# Antibody Fv variants against a tetratricopeptide repeat protein

The target is a tetratricopeptide repeat protein from Acidobacteriota.

Target sequence: MATSRIDAFKQMLSGDPDNANVRFGLANEYLKAEQYQEAVEELERYLQLADDEGAAYGMLARALEQLGQRSRAREAYEQGITAAEAHNHPTMAGEYRMTLETEYED

Starting Fv, with VH and VL each numbered sequentially: VH: QVQLVQSGAEVKKPGASVKVSCKASGYTFTDLSFNWMRQAPGQGLEWMGWISQKIRYIKYADKFQGRVTFTLDTSISTAYMELSRLRSDDTAVYYCARRGDDLDKGQAYWGQGTLVTVSS VL: DVVMTQSPLSLPVTLGQPASISCRSSQSILNKFGYTFLHWYLQKPGQSPQLLIYKVSNRASGVPDRFSGSGSGTDFTLKISRVEAEDVGVYYCMQFKNGLRTFGQGTKLEIK

This is the structural model for those sequences.
Amino acid sequence: MATSRIDAFKQMLSGDPDNANVRFGLANEYLKAEQYQEAVEELERYLQLADDEGAAYGMLARALEQLGQRSRAREAYEQGITAAEAHNHPTMAGEYRMTLETEYED
Amino acid sequence: QVQLVQSGAEVKKPGASVKVSCKASGYTFTDLSFNWMRQAPGQGLEWMGWISQKIRYIKYADKFQGRVTFTLDTSISTAYMELSRLRSDDTAVYYCARRGDDLDKGQAYWGQGTLVTVSS
Amino acid sequence: DVVMTQSPLSLPVTLGQPASISCRSSQSILNKFGYTFLHWYLQKPGQSPQLLIYKVSNRASGVPDRFSGSGSGTDFTLKISRVEAEDVGVYYCMQFKNGLRTFGQGTKLEIK
Repeated sequence: MATSRIDAFKQMLSGDPDNANVRFGLANEYLKAEQYQEAVEELERYLQLADDEGAAYGMLARALEQLGQRSRAREAYEQGITAAEAHNHPTMAGEYRMTLETEYED
Repeated sequence: QVQLVQSGAEVKKPGASVKVSCKASGYTFTDLSFNWMRQAPGQGLEWMGWISQKIRYIKYADKFQGRVTFTLDTSISTAYMELSRLRSDDTAVYYCARRGDDLDKGQAYWGQGTLVTVSS
Repeated sequence: DVVMTQSPLSLPVTLGQPASISCRSSQSILNKFGYTFLHWYLQKPGQSPQLLIYKVSNRASGVPDRFSGSGSGTDFTLKISRVEAEDVGVYYCMQFKNGLRTFGQGTKLEIK
């Protein structure tokens, strides 16, 4: 099921490699399949193509946590705060702050 | 090379306030964030709270909530701790501390401590 | 709130012999990502505390390999395989969970 949808998204990208929406969709399918390294790669490419409002940074941070990459996850949460505030999403920014304050010793 | 340099010892009367400074030098940290601790004479360490520039957040330990204020002056890489309505049991050495920029290097930096004596 | 309890509170030891210090938390300090932020500090006479061990078992920069940390859940141990004169001081465990930090009472190590 997830592999079939993954293959469909990958086929779409072969014809339109800079399609941000398709890369985001592919990243979601990788997350559902618990393929976190692949999800990170697609989310990073998506974030180069789109002015994300903060949510993709949270998805990226959580995938990096699953990979044990705490320093990169912290950076993604911090970028998510910046993006969420820039797009007037104070609840999202607050959630990322809470995670950093409670789970990321400083 | 890296140093946290605190302000000098202070003698205060009960009811007064004290403000301790902590200047980071010898390195430009990516973020100005600091923990504050204290240690009464002959006693153990006690955490007072934490301030972070990067996420713009302050946490005070419950015991000190309402009496302590943390501030930063980022232009001179200096943190401040102000404790008000001093009591004799606030007599302690006050420390600032922080970690290194790389969370996985196991580096920590502590100031030299600031003795605050509260006596009538 | 997490309470950290150290034992012993006083530890006289003969030079060259091993030493062991226990730290117990009142609740599990494992966070939701599987990390345990349990650290050990040494405060030598007249000095500020210095980090010895971070995250249970990792030695801080410059710490000799005669120091080791272990434990899980609520029970943690600092071991010194061969005590040297420079190891004299007060040892503290400290935990971080839910944005709060708590120190143990300290263990004073001194040479017999």

All structures and binding outcomes here are computed from models of the complex, not measured.

1. Could VL Phe33Tyr, in CDR-L1, boost affinity for the target? No, predicted binding stays about level. Either ring rests against target Glu65 and Glu103. The added hydroxyl donates a hydrogen bond to Glu65 with no evident benefit, so the starting design remains the parent sequence.

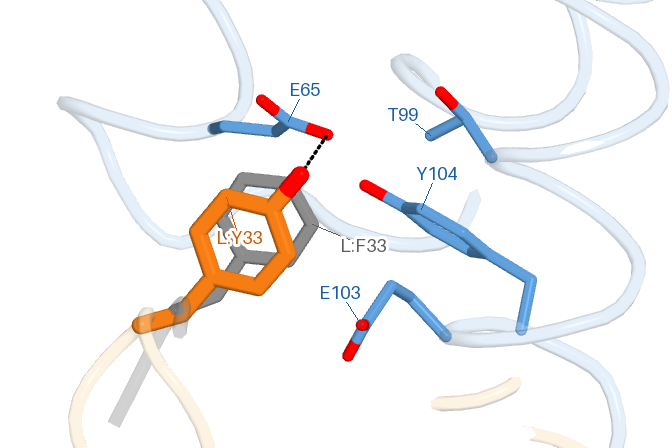
VL Phe33Tyr, with the old side chain gray, the new one orange, and target Glu65, Thr99, Glu103 and Tyr104 blue. These views use one predicted model apiece and draw its polar contacts as dashes; some don't hold up in repeat predictions, and the text doesn't count them.

2. Does VH Tyr57Glu, in CDR-H2, make a better or a worse binder? Neither; it is predicted to stay comparable. Tyrosine lies against target Glu101, whereas glutamate leans on target Arg97 and brings its negative charge near Glu101. Gains and losses may cancel, and the change is not kept.

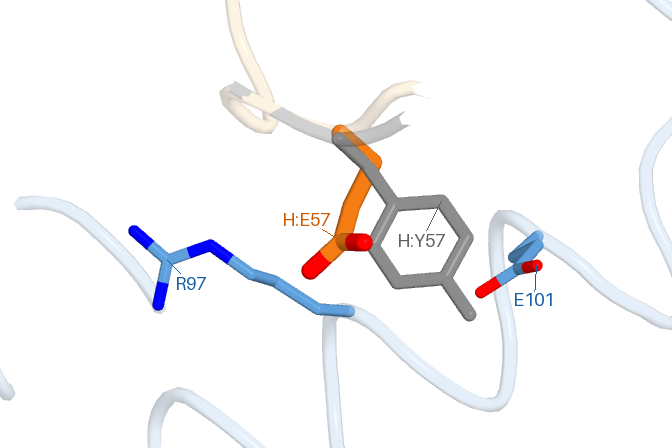
VH Tyr57Glu with target Arg97 and Glu101.

3. For VH Ser52Lys, in CDR-H2, which way does binding move, if at all? Upward: predicted binding improves. Serine has no lasting contact, while lysine forms salt bridges with target Glu78 and Asp106. Reaching these acids probably outweighs repulsion from nearby target Arg74. This variant becomes the parent sequence.

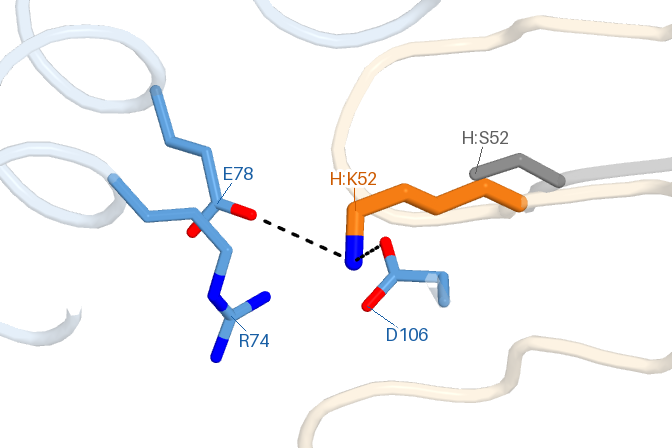
VH Ser52Lys with target Arg74, Glu78 and Asp106.

4. If built, would VL His39Arg, in CDR-L1, beat the parent sequence? Probably not; it is predicted to fall far short. Histidine fits against target Glu105 and hydrogen-bonds to it. The variant cannot be placed reliably on the target, so its contacts are unknown, but arginine may be too long for this site. Histidine stays.

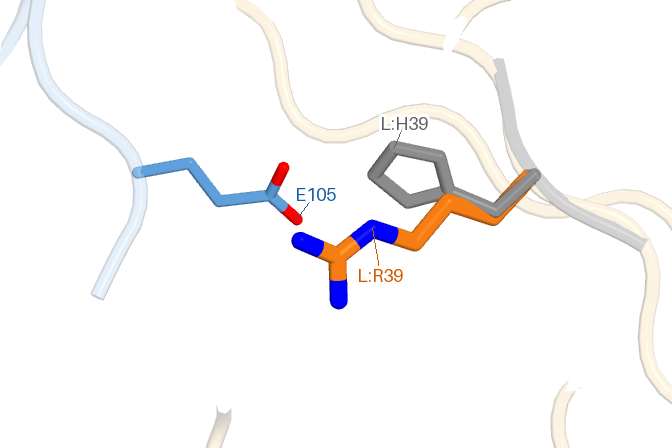
VL His39Arg overlaid on the parent sequence's pose, with target Glu105.

5. Could VH Gly106Lys, in CDR-H3, boost affinity? No, it is expected to reduce binding. Glycine only grazes target Glu105, and lysine finds no stable partner. Some contacts form elsewhere, but the salt bridges from VH Lys52 to target Glu78 and VH Lys59 to target Glu101 disappear. A long side chain may shift the fit, and glycine is retained.

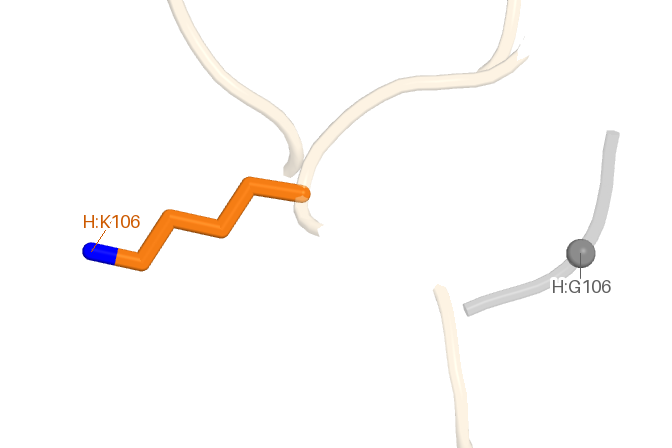
VH Gly106Lys, with the earlier binder overlaid on the variant's pose.

6. Is the binder better or worse with VH Arg99Trp, in CDR-H3? Neither; modelled binding is comparable. Arginine forms a salt bridge with target Asp106 but sits near the positive target Arg74. Tryptophan merely brushes target Glu105 and Asp106. Relief from repulsion may offset the lost bridge, and the parent sequence stands.

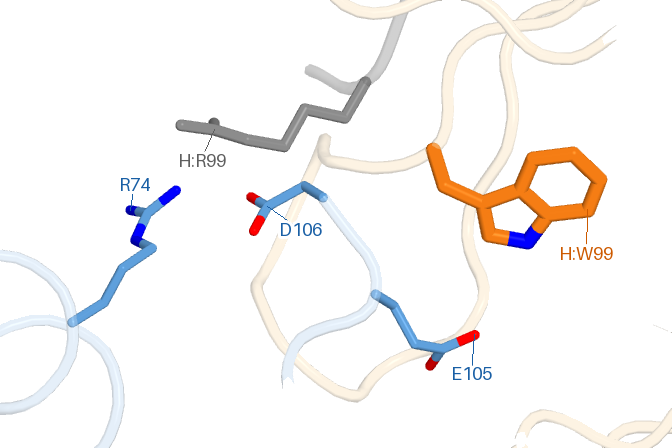
VH Arg99Trp with target Arg74, Glu105 and Asp106.

7. In which direction, if any, does VH Asp104Gln, in CDR-H3, move binding? Downward: predicted binding deteriorates. Aspartate makes a salt bridge with target Arg70 and a hydrogen bond to the backbone of target Glu105. Neutral glutamine hardly reaches either, suggesting that the short acid suits this spot. Aspartate stays.

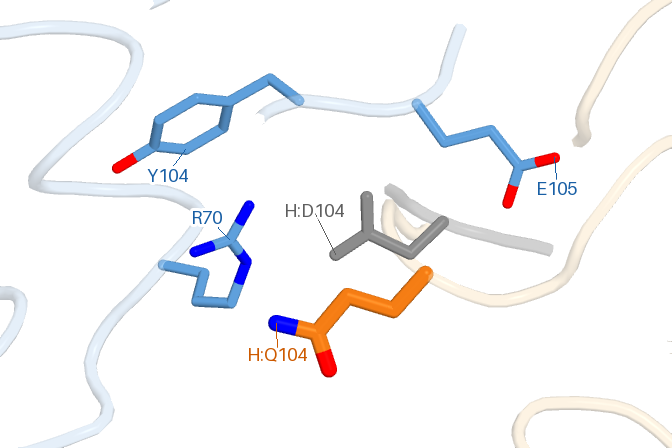
VH Asp104Gln with target Arg70, Tyr104 and Glu105.

8. Would VH Asp31Phe, in CDR-H1, outperform the parent sequence? Probably not; it falls short in the prediction. Phenylalanine removes a negative charge near target Glu78 and settles against target Arg74. However, VH Lys54 loses its packing against target Glu78, as does VH Ile55 against target Leu100. Those losses may outweigh the local gain, and the change is dropped.

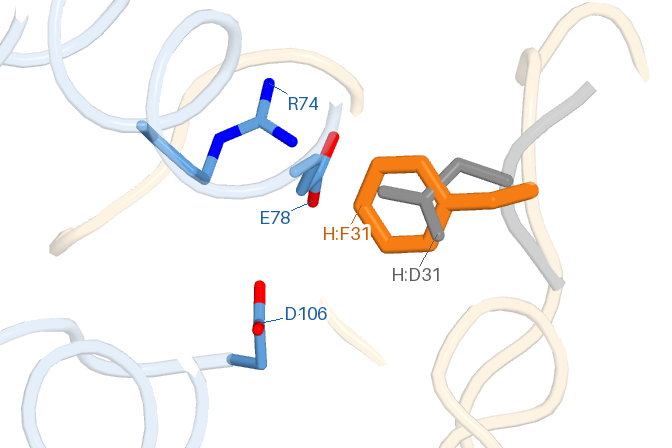
VH Asp31Phe with target Arg74, Glu78 and Asp106.

9. Could VH Arg56Lys, in CDR-H2, strengthen binding? No, it is expected to stay level. Arginine pairs with target Glu85 while lying near the like charge of target Arg97, and lysine holds no consistent contact. Losing an attraction and a repulsion together may even out. Arginine is retained.

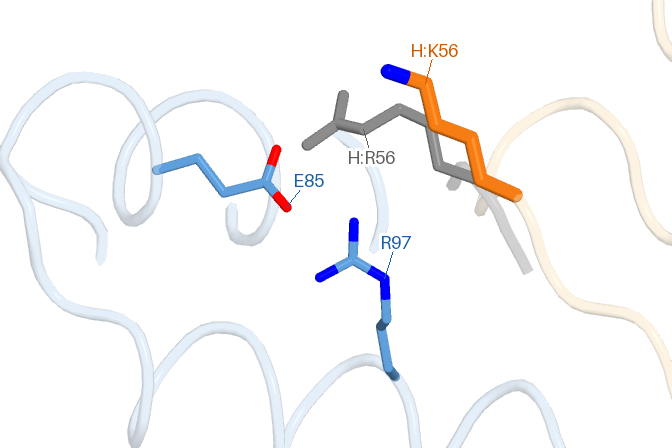
VH Arg56Lys with target Glu85 and Arg97.

10. Does VH Ser33Asn, in CDR-H1, give a better or a worse binder? Neither; the two are comparable in the model. Both small polar side chains only skim target Asp106, leaving the interface much as it is. The parent sequence is unchanged.

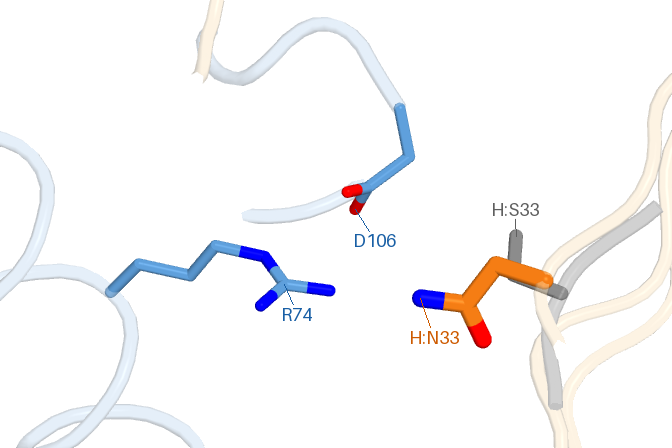
VH Ser33Asn with target Arg74 and Asp106.

11. For VL Phe96Arg, in CDR-L3, what is the direction of any change in binding? Steeply downward, according to the prediction. Phenylalanine nestles against target Thr102, Tyr104 and Glu105. Arginine keeps only the Glu105 packing and adds hydrogen bonds to the target backbone at Glu101 and Tyr104. These apparently cannot replace the ring's broad contact, so phenylalanine stays.

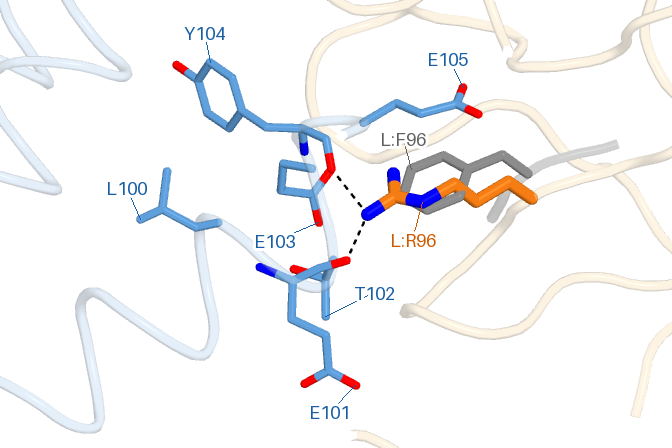
VL Phe96Arg with the target stretch from Leu100 to Glu105.

12. If built, would VH Leu103Asp, in CDR-H3, beat the parent sequence? Most likely, yes: predicted binding improves. Leucine simply lies against target Ser71 and Arg74. Aspartate hydrogen-bonds to that serine's side chain and backbone and forms a salt bridge with the arginine, while the VH Gly106 backbone gains a hydrogen bond to target Glu105. A small polar residue seems to suit this polar helix face better. The change is carried forward.

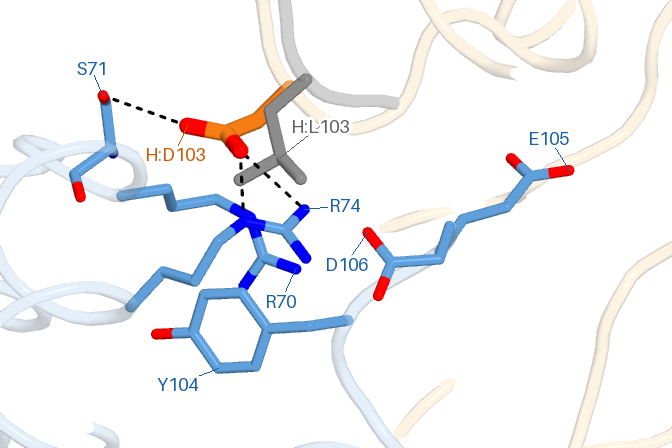
VH Leu103Asp with target residues including Arg70, Ser71 and Arg74.

13. Could VL Phe37Lys, in CDR-L1, boost affinity? No, it is predicted to reduce binding sharply. Phenylalanine makes only glancing contact with target Arg70, Glu103 and Glu105. Lysine hydrogen-bonds to the Glu105 backbone but places a positive charge beside Arg70, and VH Lys52 loses its bridge to target Glu78 and pairs with Glu105. Repulsion and rearrangement are plausible causes, and the change is dropped.

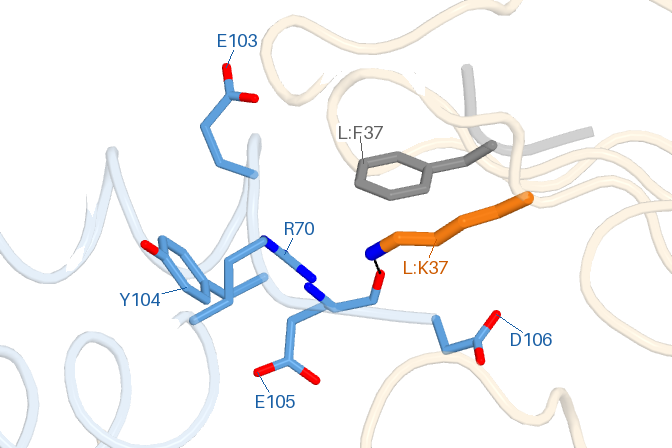
VL Phe37Lys with target residues including Arg70, Glu103 and Glu105.

14. Does VH Tyr57Ser, in CDR-H2, make a better or a worse binder? A better binder, by prediction. Both residues touch target Glu101 and hydrogen-bond to it, so the local contacts do not explain the gain. The smaller side chain may let the loop resettle: VH Lys52 gains hydrogen bonds to the target backbone at Leu100 and Tyr104, though it gives up its bridge to target Glu78. This variant becomes the parent sequence.

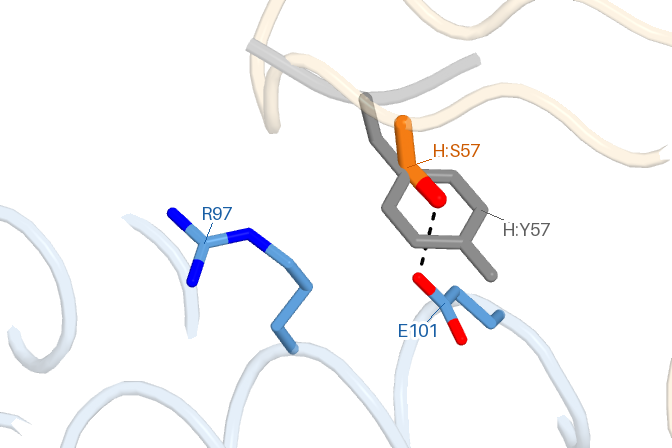
VH Tyr57Ser with target Arg97 and Glu101.

15. Which way, if any, does VL Phe37His, in CDR-L1, shift binding? No directional change is predicted. Phenylalanine now rests on target Glu105, and histidine preserves that contact while adding a hydrogen bond to it. A largely uncharged ring seems sufficient here, and phenylalanine is retained.

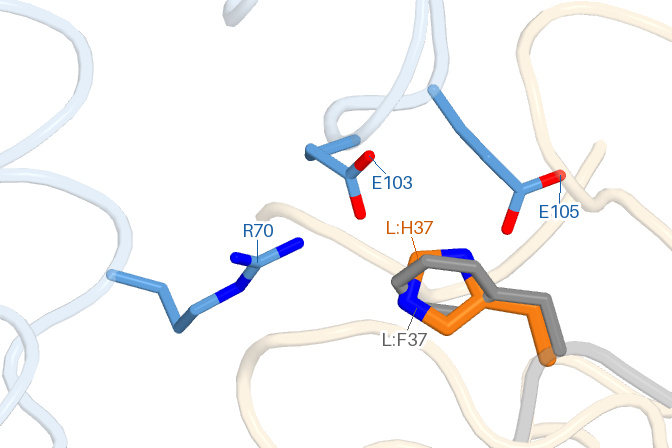
VL Phe37His with target Arg70, Glu103 and Glu105.

16. Would VH Ser33Arg, in CDR-H1, outperform the parent sequence? Probably not; they are predicted to be even. Serine already contacts target Asp106, and arginine adds a salt bridge to it. However, arginine also approaches target Arg74, and VH Lys52 loses its hydrogen bonds to target Leu100 and Tyr104, which may cancel the benefit. Serine stays.

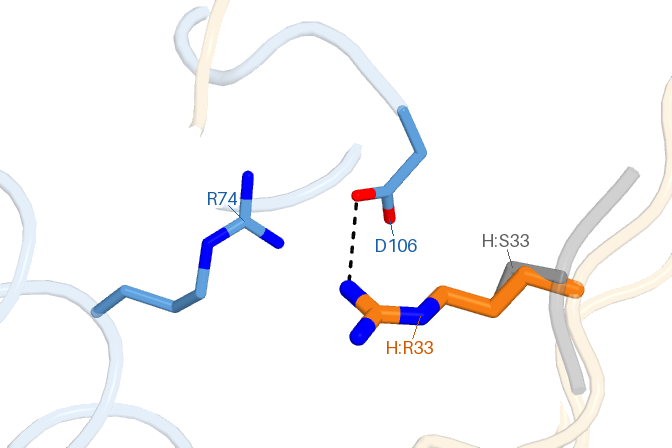
VH Ser33Arg with target Arg74 and Asp106.

17. Could VH Arg99Lys, in CDR-H3, strengthen binding? No, computed binding stays level. Lysine still touches target Asp106 but has neither arginine's salt bridge to it nor its closeness to target Arg74. As with tryptophan, the effects may balance, and the parent sequence stands.

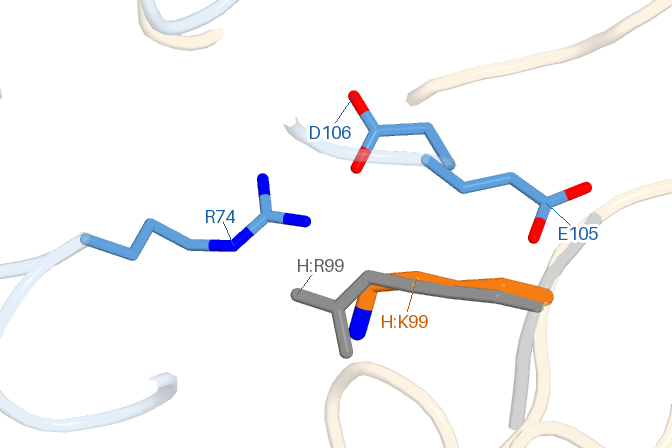
VH Arg99Lys with target Arg74, Glu105 and Asp106.

18. Is the binder better or worse with VH Asp103Thr, in CDR-H3? Neither; it is expected to stay comparable. Threonine gives up aspartate's bonds to target Ser71 and Arg74 and leans on target Arg70 instead. The contacts do not fully explain the tie, but small size and polarity may matter more than charge. Aspartate is retained.

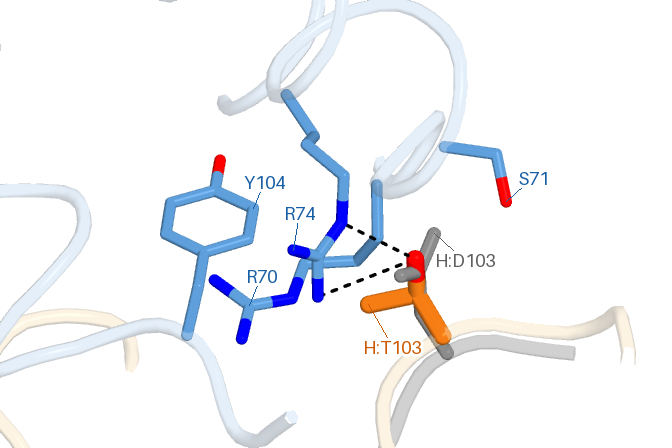
VH Asp103Thr with target Arg70, Ser71, Arg74 and Tyr104.

The best design overall carries VH Ser52Lys/Tyr57Ser/Leu103Asp with VL unchanged. Its interface is modelled with confidence, and it is predicted to bind far better than the starting Fv.

Final sequence: VH: QVQLVQSGAEVKKPGASVKVSCKASGYTFTDLSFNWMRQAPGQGLEWMGWIKQKIRSIKYADKFQGRVTFTLDTSISTAYMELSRLRSDDTAVYYCARRGDDDDKGQAYWGQGTLVTVSS VL: DVVMTQSPLSLPVTLGQPASISCRSSQSILNKFGYTFLHWYLQKPGQSPQLLIYKVSNRASGVPDRFSGSGSGTDFTLKISRVEAEDVGVYYCMQFKNGLRTFGQGTKLEIK

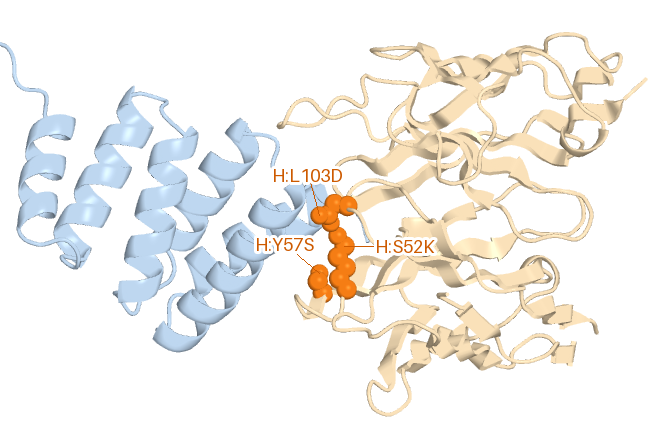
The whole final complex, with the target pale blue, the binder pale orange and the side chains that differ from the start as orange spheres.

Against this target, the predictions favor a binder that grips the acidic end of the chain, Glu101 to Asp106, while accommodating the basic Arg70 and Arg74 nearby. In VH, they favor lysine at 52 to reach target Asp106, a small serine at 57 beside target Glu101, a small polar residue such as aspartate or threonine at 103, and aspartate at 104 facing target Arg70. In VL, they favor rings around target Glu105: phenylalanine at 96, histidine at 39, and either of these at 37. VH 33, 56 and 99 and VL 33 tolerate the changes tried without a clear gain.

The predictions argue against adding positive charge simply because the target is acidic. Long basic side chains fare very poorly at VL 37, 39 and 96 and poorly at VH 106, and phenylalanine at VH 31 is also best avoided. An extra hydrogen bond or salt bridge needs to be weighed against the packing it displaces and the like charges it brings together.